# Designing a minibinder against a GlcG/HbpS family protein

The target was a heme-binding protein of the GlcG/HbpS family from Pseudomonadota, or possibly one domain of it. Its site combined aromatic and aliphatic side chains, on helices and adjoining loops, with a polar rim.

Target sequence: MTGNQSLLTERSIDAQTATRLIEVAEDGAREIGARVSIAVVDHGGHLVAFRRMDGAYPGSIEASIGKARSCAGFRTPLAQFGKMAEHQSWLGNLPGLIPLGGAVPLWTGEPNESDFVGAVSVSGHTEDTEQQLAERAAQAFRV

Starting binder: LSDLTEEQIEDFKEFFAEEVAENGPEFFGTDDLDDLAEFVSDHLEEGNPYIIALLRAYVAHKKSQ

Structure prediction before any mutation:
């Protein structure tokens, strides 16, 4: 039994903050001429906010939402799994994992030492750029 | 996880910690293998279905080698 009443309390990013992170990632994309979709999910991997920039490929919509959810489930930057997949081909068969960079978890402080509250993702450009834009948005996250 | 041995779980923890330490420790802020293995342990104890699925996939992969 976890807790004294079989209940857990979880914290999640709110919509206003999620929208602000999206704006940070979008600004970064504009600086390099990228057209992307950006998604933010909560602690449970459920969509909180989403933006498709004009000109972003339609395929980036579901890719960004899926990567954000996948990232939230593993609480690990997807770039880590993208790198692992280069040598661990079995990762491609794992349900729920999208082993491609472009999503990072959101922590209220240091990873593993604070609350996990969601994830932010970017899709529609190169994997490294998507990861860098997601990281930039996460760095703007403050509690 | 009653169907997995302690050795299988520890092997996975070491694998995950080593992969993170080698390939991208900057997000975790550490390359300390014990800290990285603790991340895995905490999520397994929470019953995180994603980390459990990763563990099971790893174990199956090892059996196929």
């Amino acid at each position: 039994m976890t807790g004294n009443q079989s209940l857990l309390t979880e914290r999640s990013i709110d919509a206003q903050t999620a929208t602000r992170l999206i704006e940070v990632a979008e600004d970064g994309a504009r600086e390099i001429g990228a057209r992307v979709s950006i998604a933010v999910v909560d602690h449970g991997g459920h969509l909180v906010a989403f933006r498709r920039m004009d000109g972003a490929y339609p395929g980036s919509i579901e890719a960004s939402i899926g990567k954000a959810r996948s990232c939230a489930g593993f609480r690990t930057p997807l770039a880590q799994f993208g790198k692992m997949a280069e040598h661990q081909s079995w990762l491609g068969n794992l349900p729920g994992l999208i082993p491609l960079g472009g999503a990072v978890p959101l922590w209220t402080g240091e990873p593993n030492e604070s609350d996990f509250v969601g994830a932010v993702s970017v899709s529609g450009h190169t994997e490294d750029t998507e990861q860098q834009l997601a990281e930039r948005a996460a760095q703007a996250f403050r509690v | 996880l009653s169907d997995l041995t302690e050795e299988q779980i520890e092997d996975f923890k070491e694998f995950f910690a080593e992969e993170v330490a080698e390939n991208g420790p900057e997000f975790f802020g550490t390359d300390d293998l014990d800290d990285l293995a603790e991340f895995v342990s905490d999520h397994l104890e929470e019953g995180n279905p994603y980390i459990i699925a990763l563990l099971r996939a790893y174990v199956a992969h090892k059996k196929s080698q």

All structures were computed, and each gain, loss or tie in binding was a prediction rather than a measurement. Every mutant was made from the best design so far, the incumbent, and compared with it.

The binder had 65 residues, so all higher residue numbers belong to the target. At the start, its first helix lay against the target's Gln80, Phe81 and Met84, and the following loop against Pro77. Its second helix met Arg75, and its third ran from Phe74 to Trp90.

## The first and third helices

F15Y/F27P in the binder, when compared with the starting design, produced looser predicted binding. The binder's Phe15 had packed against the target's Met84, Gln88 and Trp90, and Phe27 against Pro77. The mutant could not be placed reliably, so its contacts were unknown. Either the added hydroxyl or the replacement of an aromatic ring with backbone-restricting proline could have been responsible.

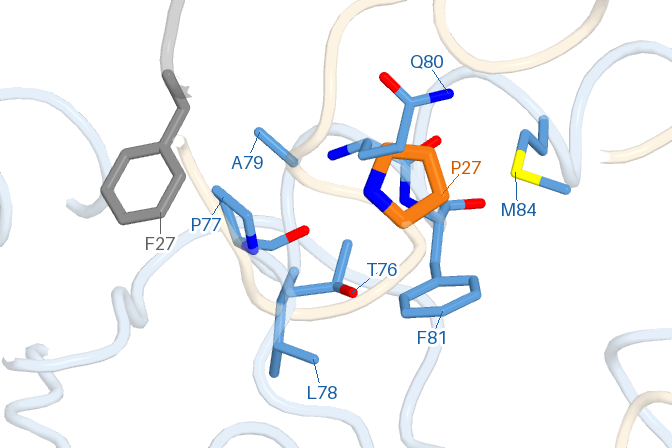
F27P, laid onto the earlier design's pose near target Pro77, Gln80 and Phe81, with the old side chain gray, the new one orange and target residues blue. Only one of the repeated predictions is pictured each time, with dashes for its possible hydrogen bonds; the text follows the consensus of the predictions, so the two can differ.

After A57G, the binder was predicted to hold the target more loosely than the incumbent did. Ala57, in the third helix, had rested against the target's Trp90. Glycine lacks the methyl group and favors helices less, which may have mattered in this design, but the mutant's position was too uncertain to tell.

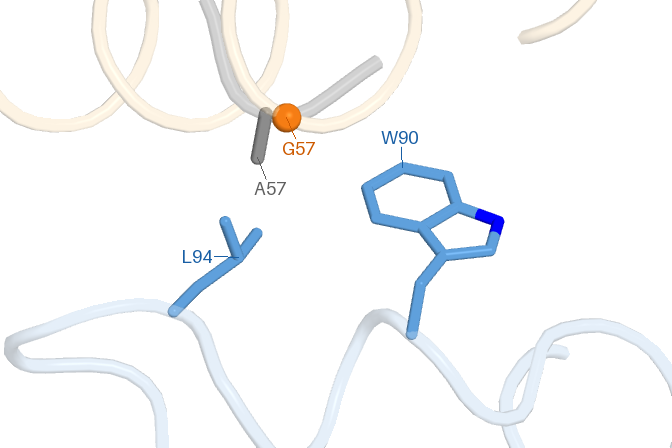
A57G beside target Trp90 and Leu94.

With N23Q/L54M in place, the target was expected to be engaged less well. The binder's Asn23 had lain against the target's Lys83, and Leu54 among Phe74, Phe81, Trp90 and Leu94. Again no dependable arrangement emerged, and the loss could not be assigned to either edit. The starting design remained the incumbent.

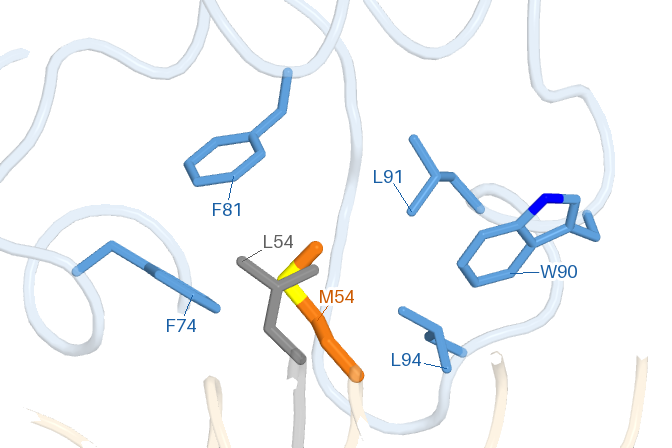
L54M among target Phe74, Phe81, Trp90, Leu91 and Leu94.

## Around Arg75 and Trp90

Swapping in H43L/L54M gave a much stronger binder by prediction, and this mutant became the incumbent. In the second helix, Leu43 gave up histidine's hydrogen bond to the target's Arg75 but still packed against that residue, whose long aliphatic stem can suit a nonpolar neighbor. The flexible Met54 kept leucine's partners and also reached the target's Leu91. Elsewhere, the binder's Phe39 gained contact with Trp107, while Ile51 drew away from Phe74. Since L54M had also appeared in a losing pair, its value may have depended on the accompanying edit, and neither change could be credited alone.

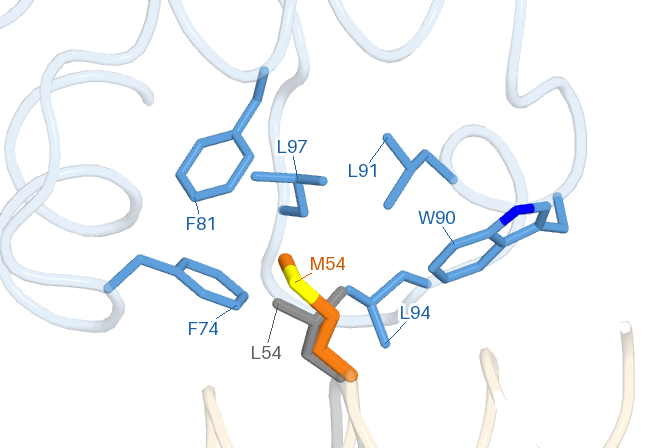
L54M surrounded by target Phe74, Phe81, Trp90, Leu91, Leu94 and Leu97.

In the F39Y/Y58I mutant, the modelled interaction was greatly weakened. The binder's Phe39 had packed against the target's Arg75, Trp107 and Asn112, and Tyr58 against Trp90. The new hydroxyl may have fitted poorly, or branched isoleucine may have covered the tryptophan less well than a ring. Without a trustworthy model of the complex, both explanations remained tentative.

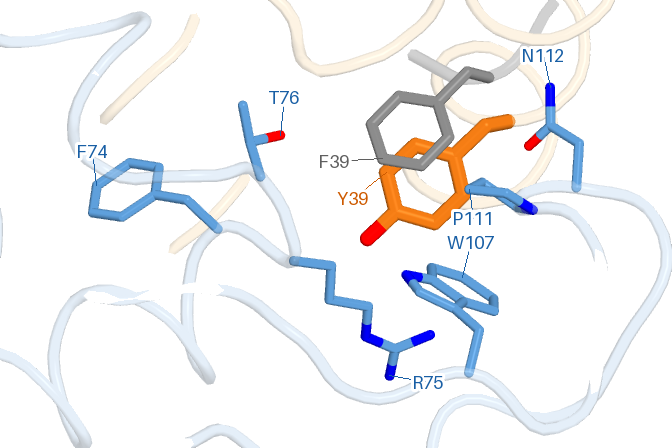
F39Y, laid onto the earlier design's pose, near target Arg75, Trp107 and Asn112.

## The rim from Gln80 to Asn112

V20M, when compared with the incumbent, produced tighter predicted binding and was carried forward. Val20, in the first helix, had packed against the target's Gln80, whereas methionine only grazed it. The binder's Phe15 gained packing with Met84, and the backbone hydrogen bond with Gln80 passed from binder Gly24 to Glu19. These shifts did not clearly explain the gain, although methionine's greater preference for helices may have helped.

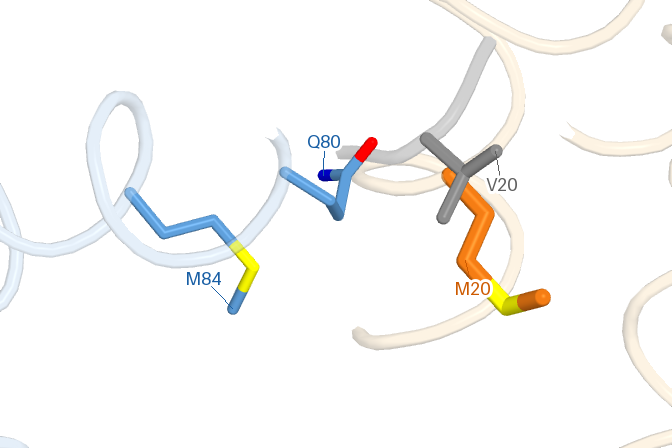
V20M near target Gln80 and Met84.

After F28Y, the binder was computed to hold the target more loosely. This loop residue still packed against the target's Thr76 and Pro77, and it added a hydrogen bond to Gln80. However, the binder's Phe39 lost its packing on Arg75, which may have outweighed the new bond in this background.

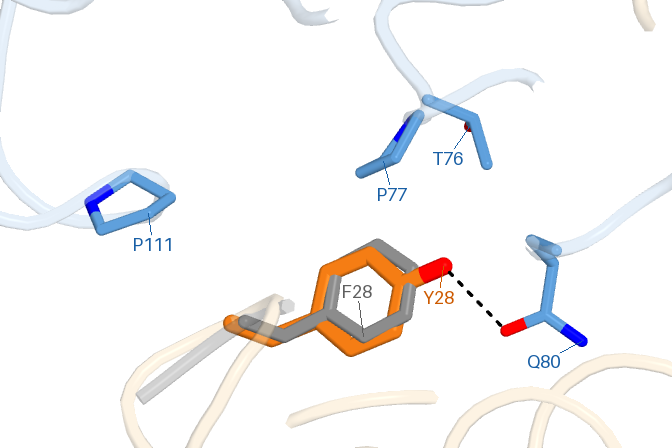
F28Y near target Thr76, Pro77, Gln80 and Pro111.

With D35E in place, the target was engaged about as well as before in the prediction, and the edit was not kept. Both acidic side chains, on the second helix, only brushed the target's Asn112. Extra length at this peripheral position apparently offered little.

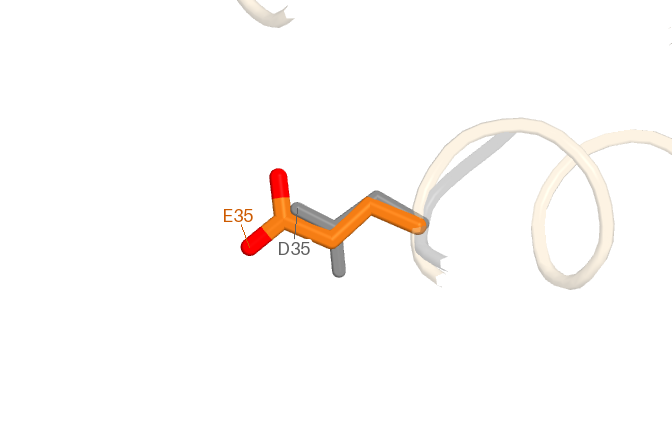
D35E, with no target residue close enough to be drawn.

## Phe74, Pro77 and their neighbors

Swapping in I51Y yielded a stronger predicted binder, which became the incumbent. Ile51, in the third helix, had scarcely reached the target's Phe74. Tyrosine packed against both Phe74 and Phe81, and it formed hydrogen bonds with the Phe74 backbone and with Thr76. It probably suited this spot because its ring met an aromatic surface while its hydroxyl could find polar partners. The binder's Met20 also settled against Gln80.

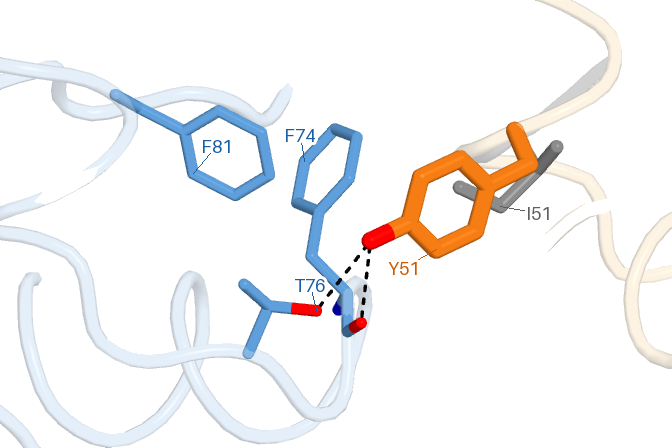
I51Y beside target Phe74, Thr76 and Phe81.

In the F27I mutant, the computed interaction was weakened. The binder's Phe27 had by now spread across the target's Pro77, Pro105, Trp107 and Pro111, but isoleucine retained only Pro77. Proline and tryptophan rings pack well against aromatic faces, so the smaller side chain probably left useful surface uncovered. The binder's Tyr51 also lost contact with Phe81.

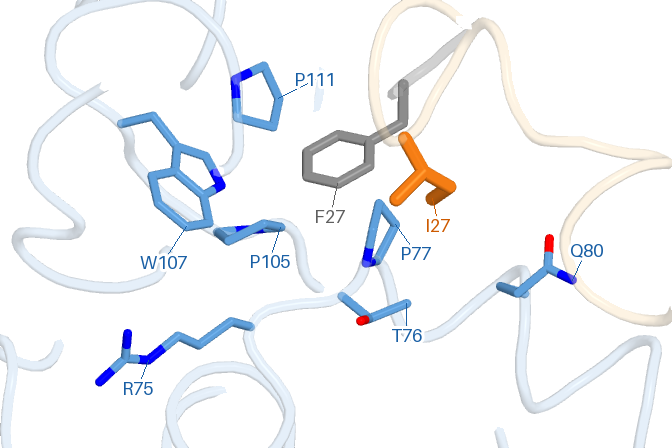
F27I near target Pro77, Pro105, Trp107 and Pro111.

F28Y/Y50H, when compared with the incumbent, produced far looser predicted binding. Tyr28 formed a hydrogen bond to the target's Gln80, where Phe28 had only skimmed Thr76 and Glu110. His50, in the third helix, still packed against Gly73 and Phe74 and bonded to the Gly73 backbone, but lost tyrosine's contact with Gly96. The binder's Phe39 and Tyr51 also came away from Arg75 and Phe81, respectively. The added hydrogen bonds seemingly failed to repay the lost packing.

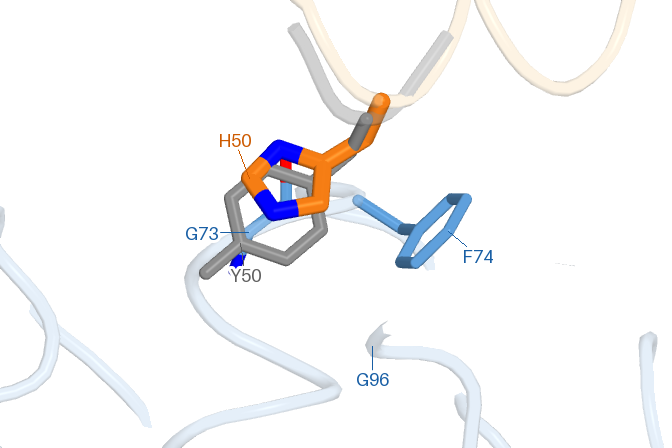
Y50H beside target Gly73, Phe74 and Gly96.

## The Trp90 and Arg75 flanks

After A57G on this incumbent, the binder was expected to hold the target about as tightly, and alanine was retained. Glycine traded alanine's packing on the target's Trp90 for glancing contact with Trp90 and Leu94. The same edit had been unfavorable in the starting design, so the revised interface perhaps depended less on this methyl group.

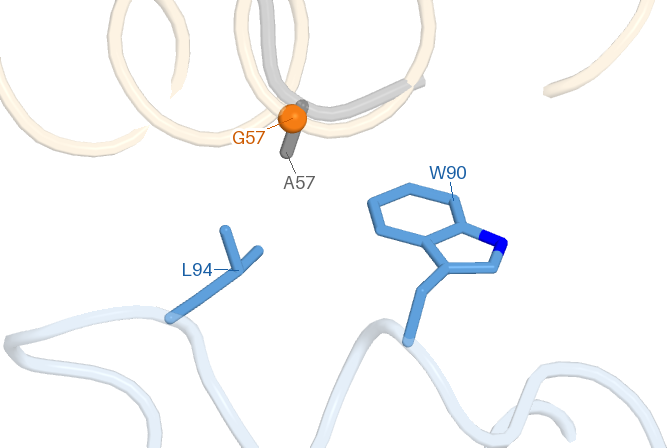
A57G near target Trp90 and Leu94.

With E46L in place, the target was predicted to be engaged less well. Glu46, in the second helix, had formed a salt bridge with the target's Arg75, whereas leucine hardly reached it. Losing the charge pair was the likely cause, although the binder's Met20, Asn23 and Gly24 also lost contacts with Gln80 or Lys83.

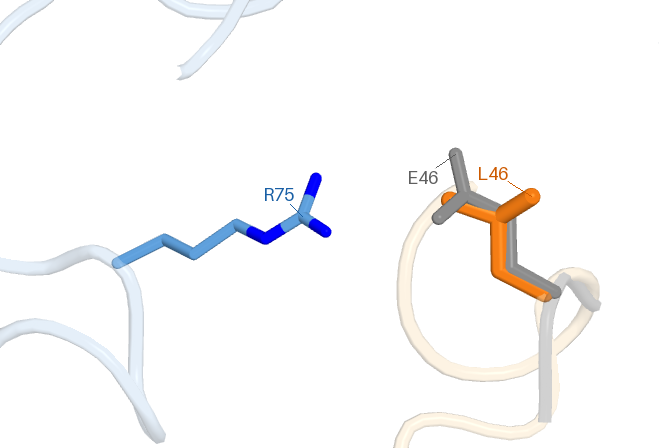
E46L beside target Arg75.

## The binder's loop and third helix

Swapping in F28Y/Y58F left an equally good binder by prediction, and the incumbent stood. Tyr28 packed against the target's Thr76 and Pro77 and bonded to Gln80, while the binder's Met20 and Gly24 let go of that glutamine. Phe58 packed against Trp90 as tyrosine had, suggesting that the hydroxyl there was dispensable.

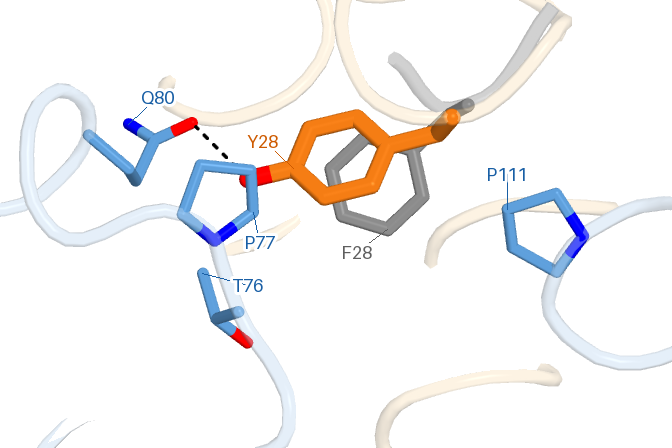
F28Y near target Thr76, Pro77, Gln80 and Pro111.

In the F27I/Y50H mutant, the modelled interaction was weakened. Ile27 kept the target's Pro77 and met Ala79 and Lys83, but abandoned Pro105, Trp107 and Pro111. His50 retained Gly73 and Phe74 but lost Gly96. F27I alone had already been unfavorable, so the histidine's share was uncertain.

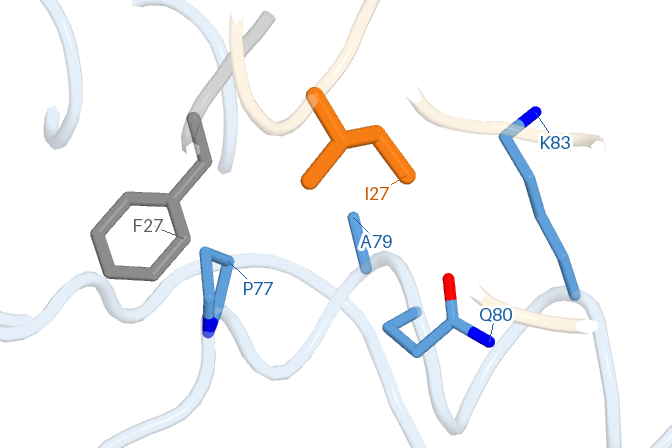
F27I near target Pro77, Ala79, Gln80 and Lys83, with the old binder laid onto the new pose.

F28Y/A57G, when compared with the incumbent, produced much looser predicted binding. Tyr28 again lay against the target's Thr76 and Pro77 and bonded to Gln80, while Gly57 made only faint contact with Trp90 and Leu94. The binder's Phe27 lost Pro105, and Met20 and Gly24 lost Gln80. These changes did not readily account for so large a decline.

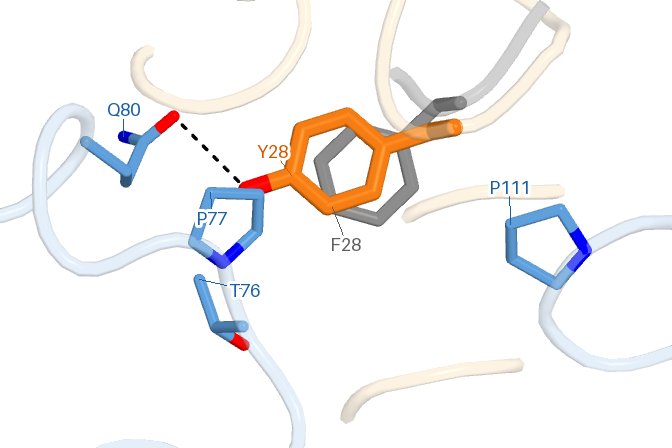
F28Y, from the double mutant, near target Thr76, Pro77, Gln80 and Pro111.

After F28Y alone, the binder was computed to hold the target about as tightly as the incumbent did, and the edit was not adopted. Tyrosine's packing on the target's Thr76 and Pro77 and its bond to Gln80 may have been offset as the binder's Met20, Asn23 and Gly24 lost contacts. Thus F28Y and A57G were each tolerated on this incumbent, although their combination was not.

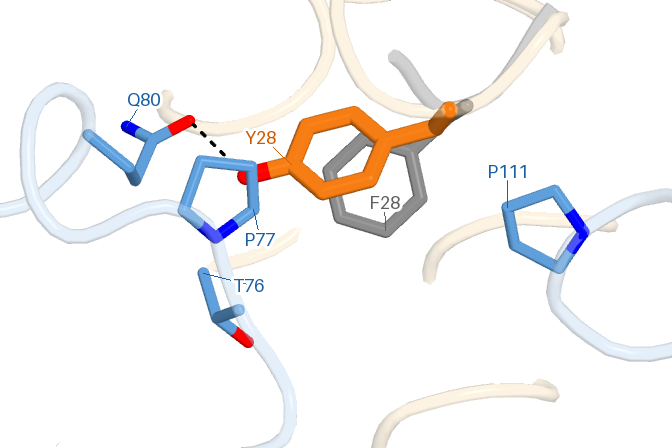
F28Y, as a single edit, near target Thr76, Pro77, Gln80 and Pro111.

## What the target favored

The best design overall carried V20M/H43L/I51Y/L54M. It was predicted to bind far better than the starting design, and its interface was modelled with confidence.

Final binder: LSDLTEEQIEDFKEFFAEEMAENGPEFFGTDDLDDLAEFVSDLLEEGNPYYIAMLRAYVAHKKSQ

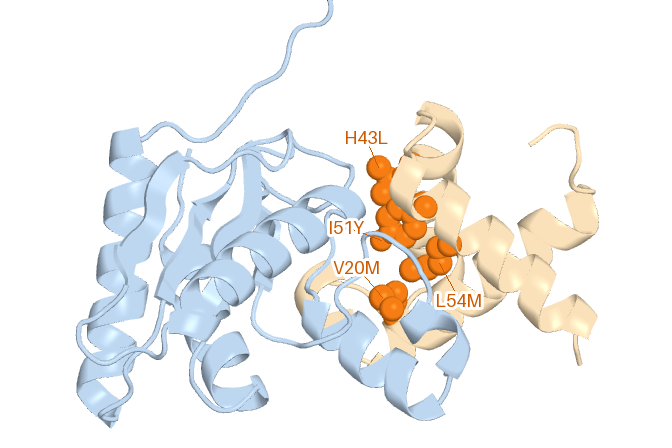
The whole final complex, with the target pale blue, the binder pale orange and side chains that differ from the start as orange spheres.

The predictions favored broad nonpolar coverage of the target's Phe74, Phe81 and Trp90. Binder Tyr51 supplied both packing and hydrogen bonds beside Met54, while Phe15, Phe16, Tyr50 and an aromatic ring at position 58 surrounded them. Phenylalanine at binder position 27 suited the target's proline-rich patch around Trp107. Arg75 was best served by an acid at binder position 46, with Phe39 and Leu43 packed alongside, although Leu43 and Met54 had been favored only as a pair. Methionine was preferred to valine at position 20, and position 35 accepted either acid.

The predictions argued against shrinking the binder's Phe27, removing the charge of Glu46, or trading packing for extra hydrogen bonds. Tyr28 and Gly57 offered no predicted gain and were costly together, while His50 appeared only in losing mutants.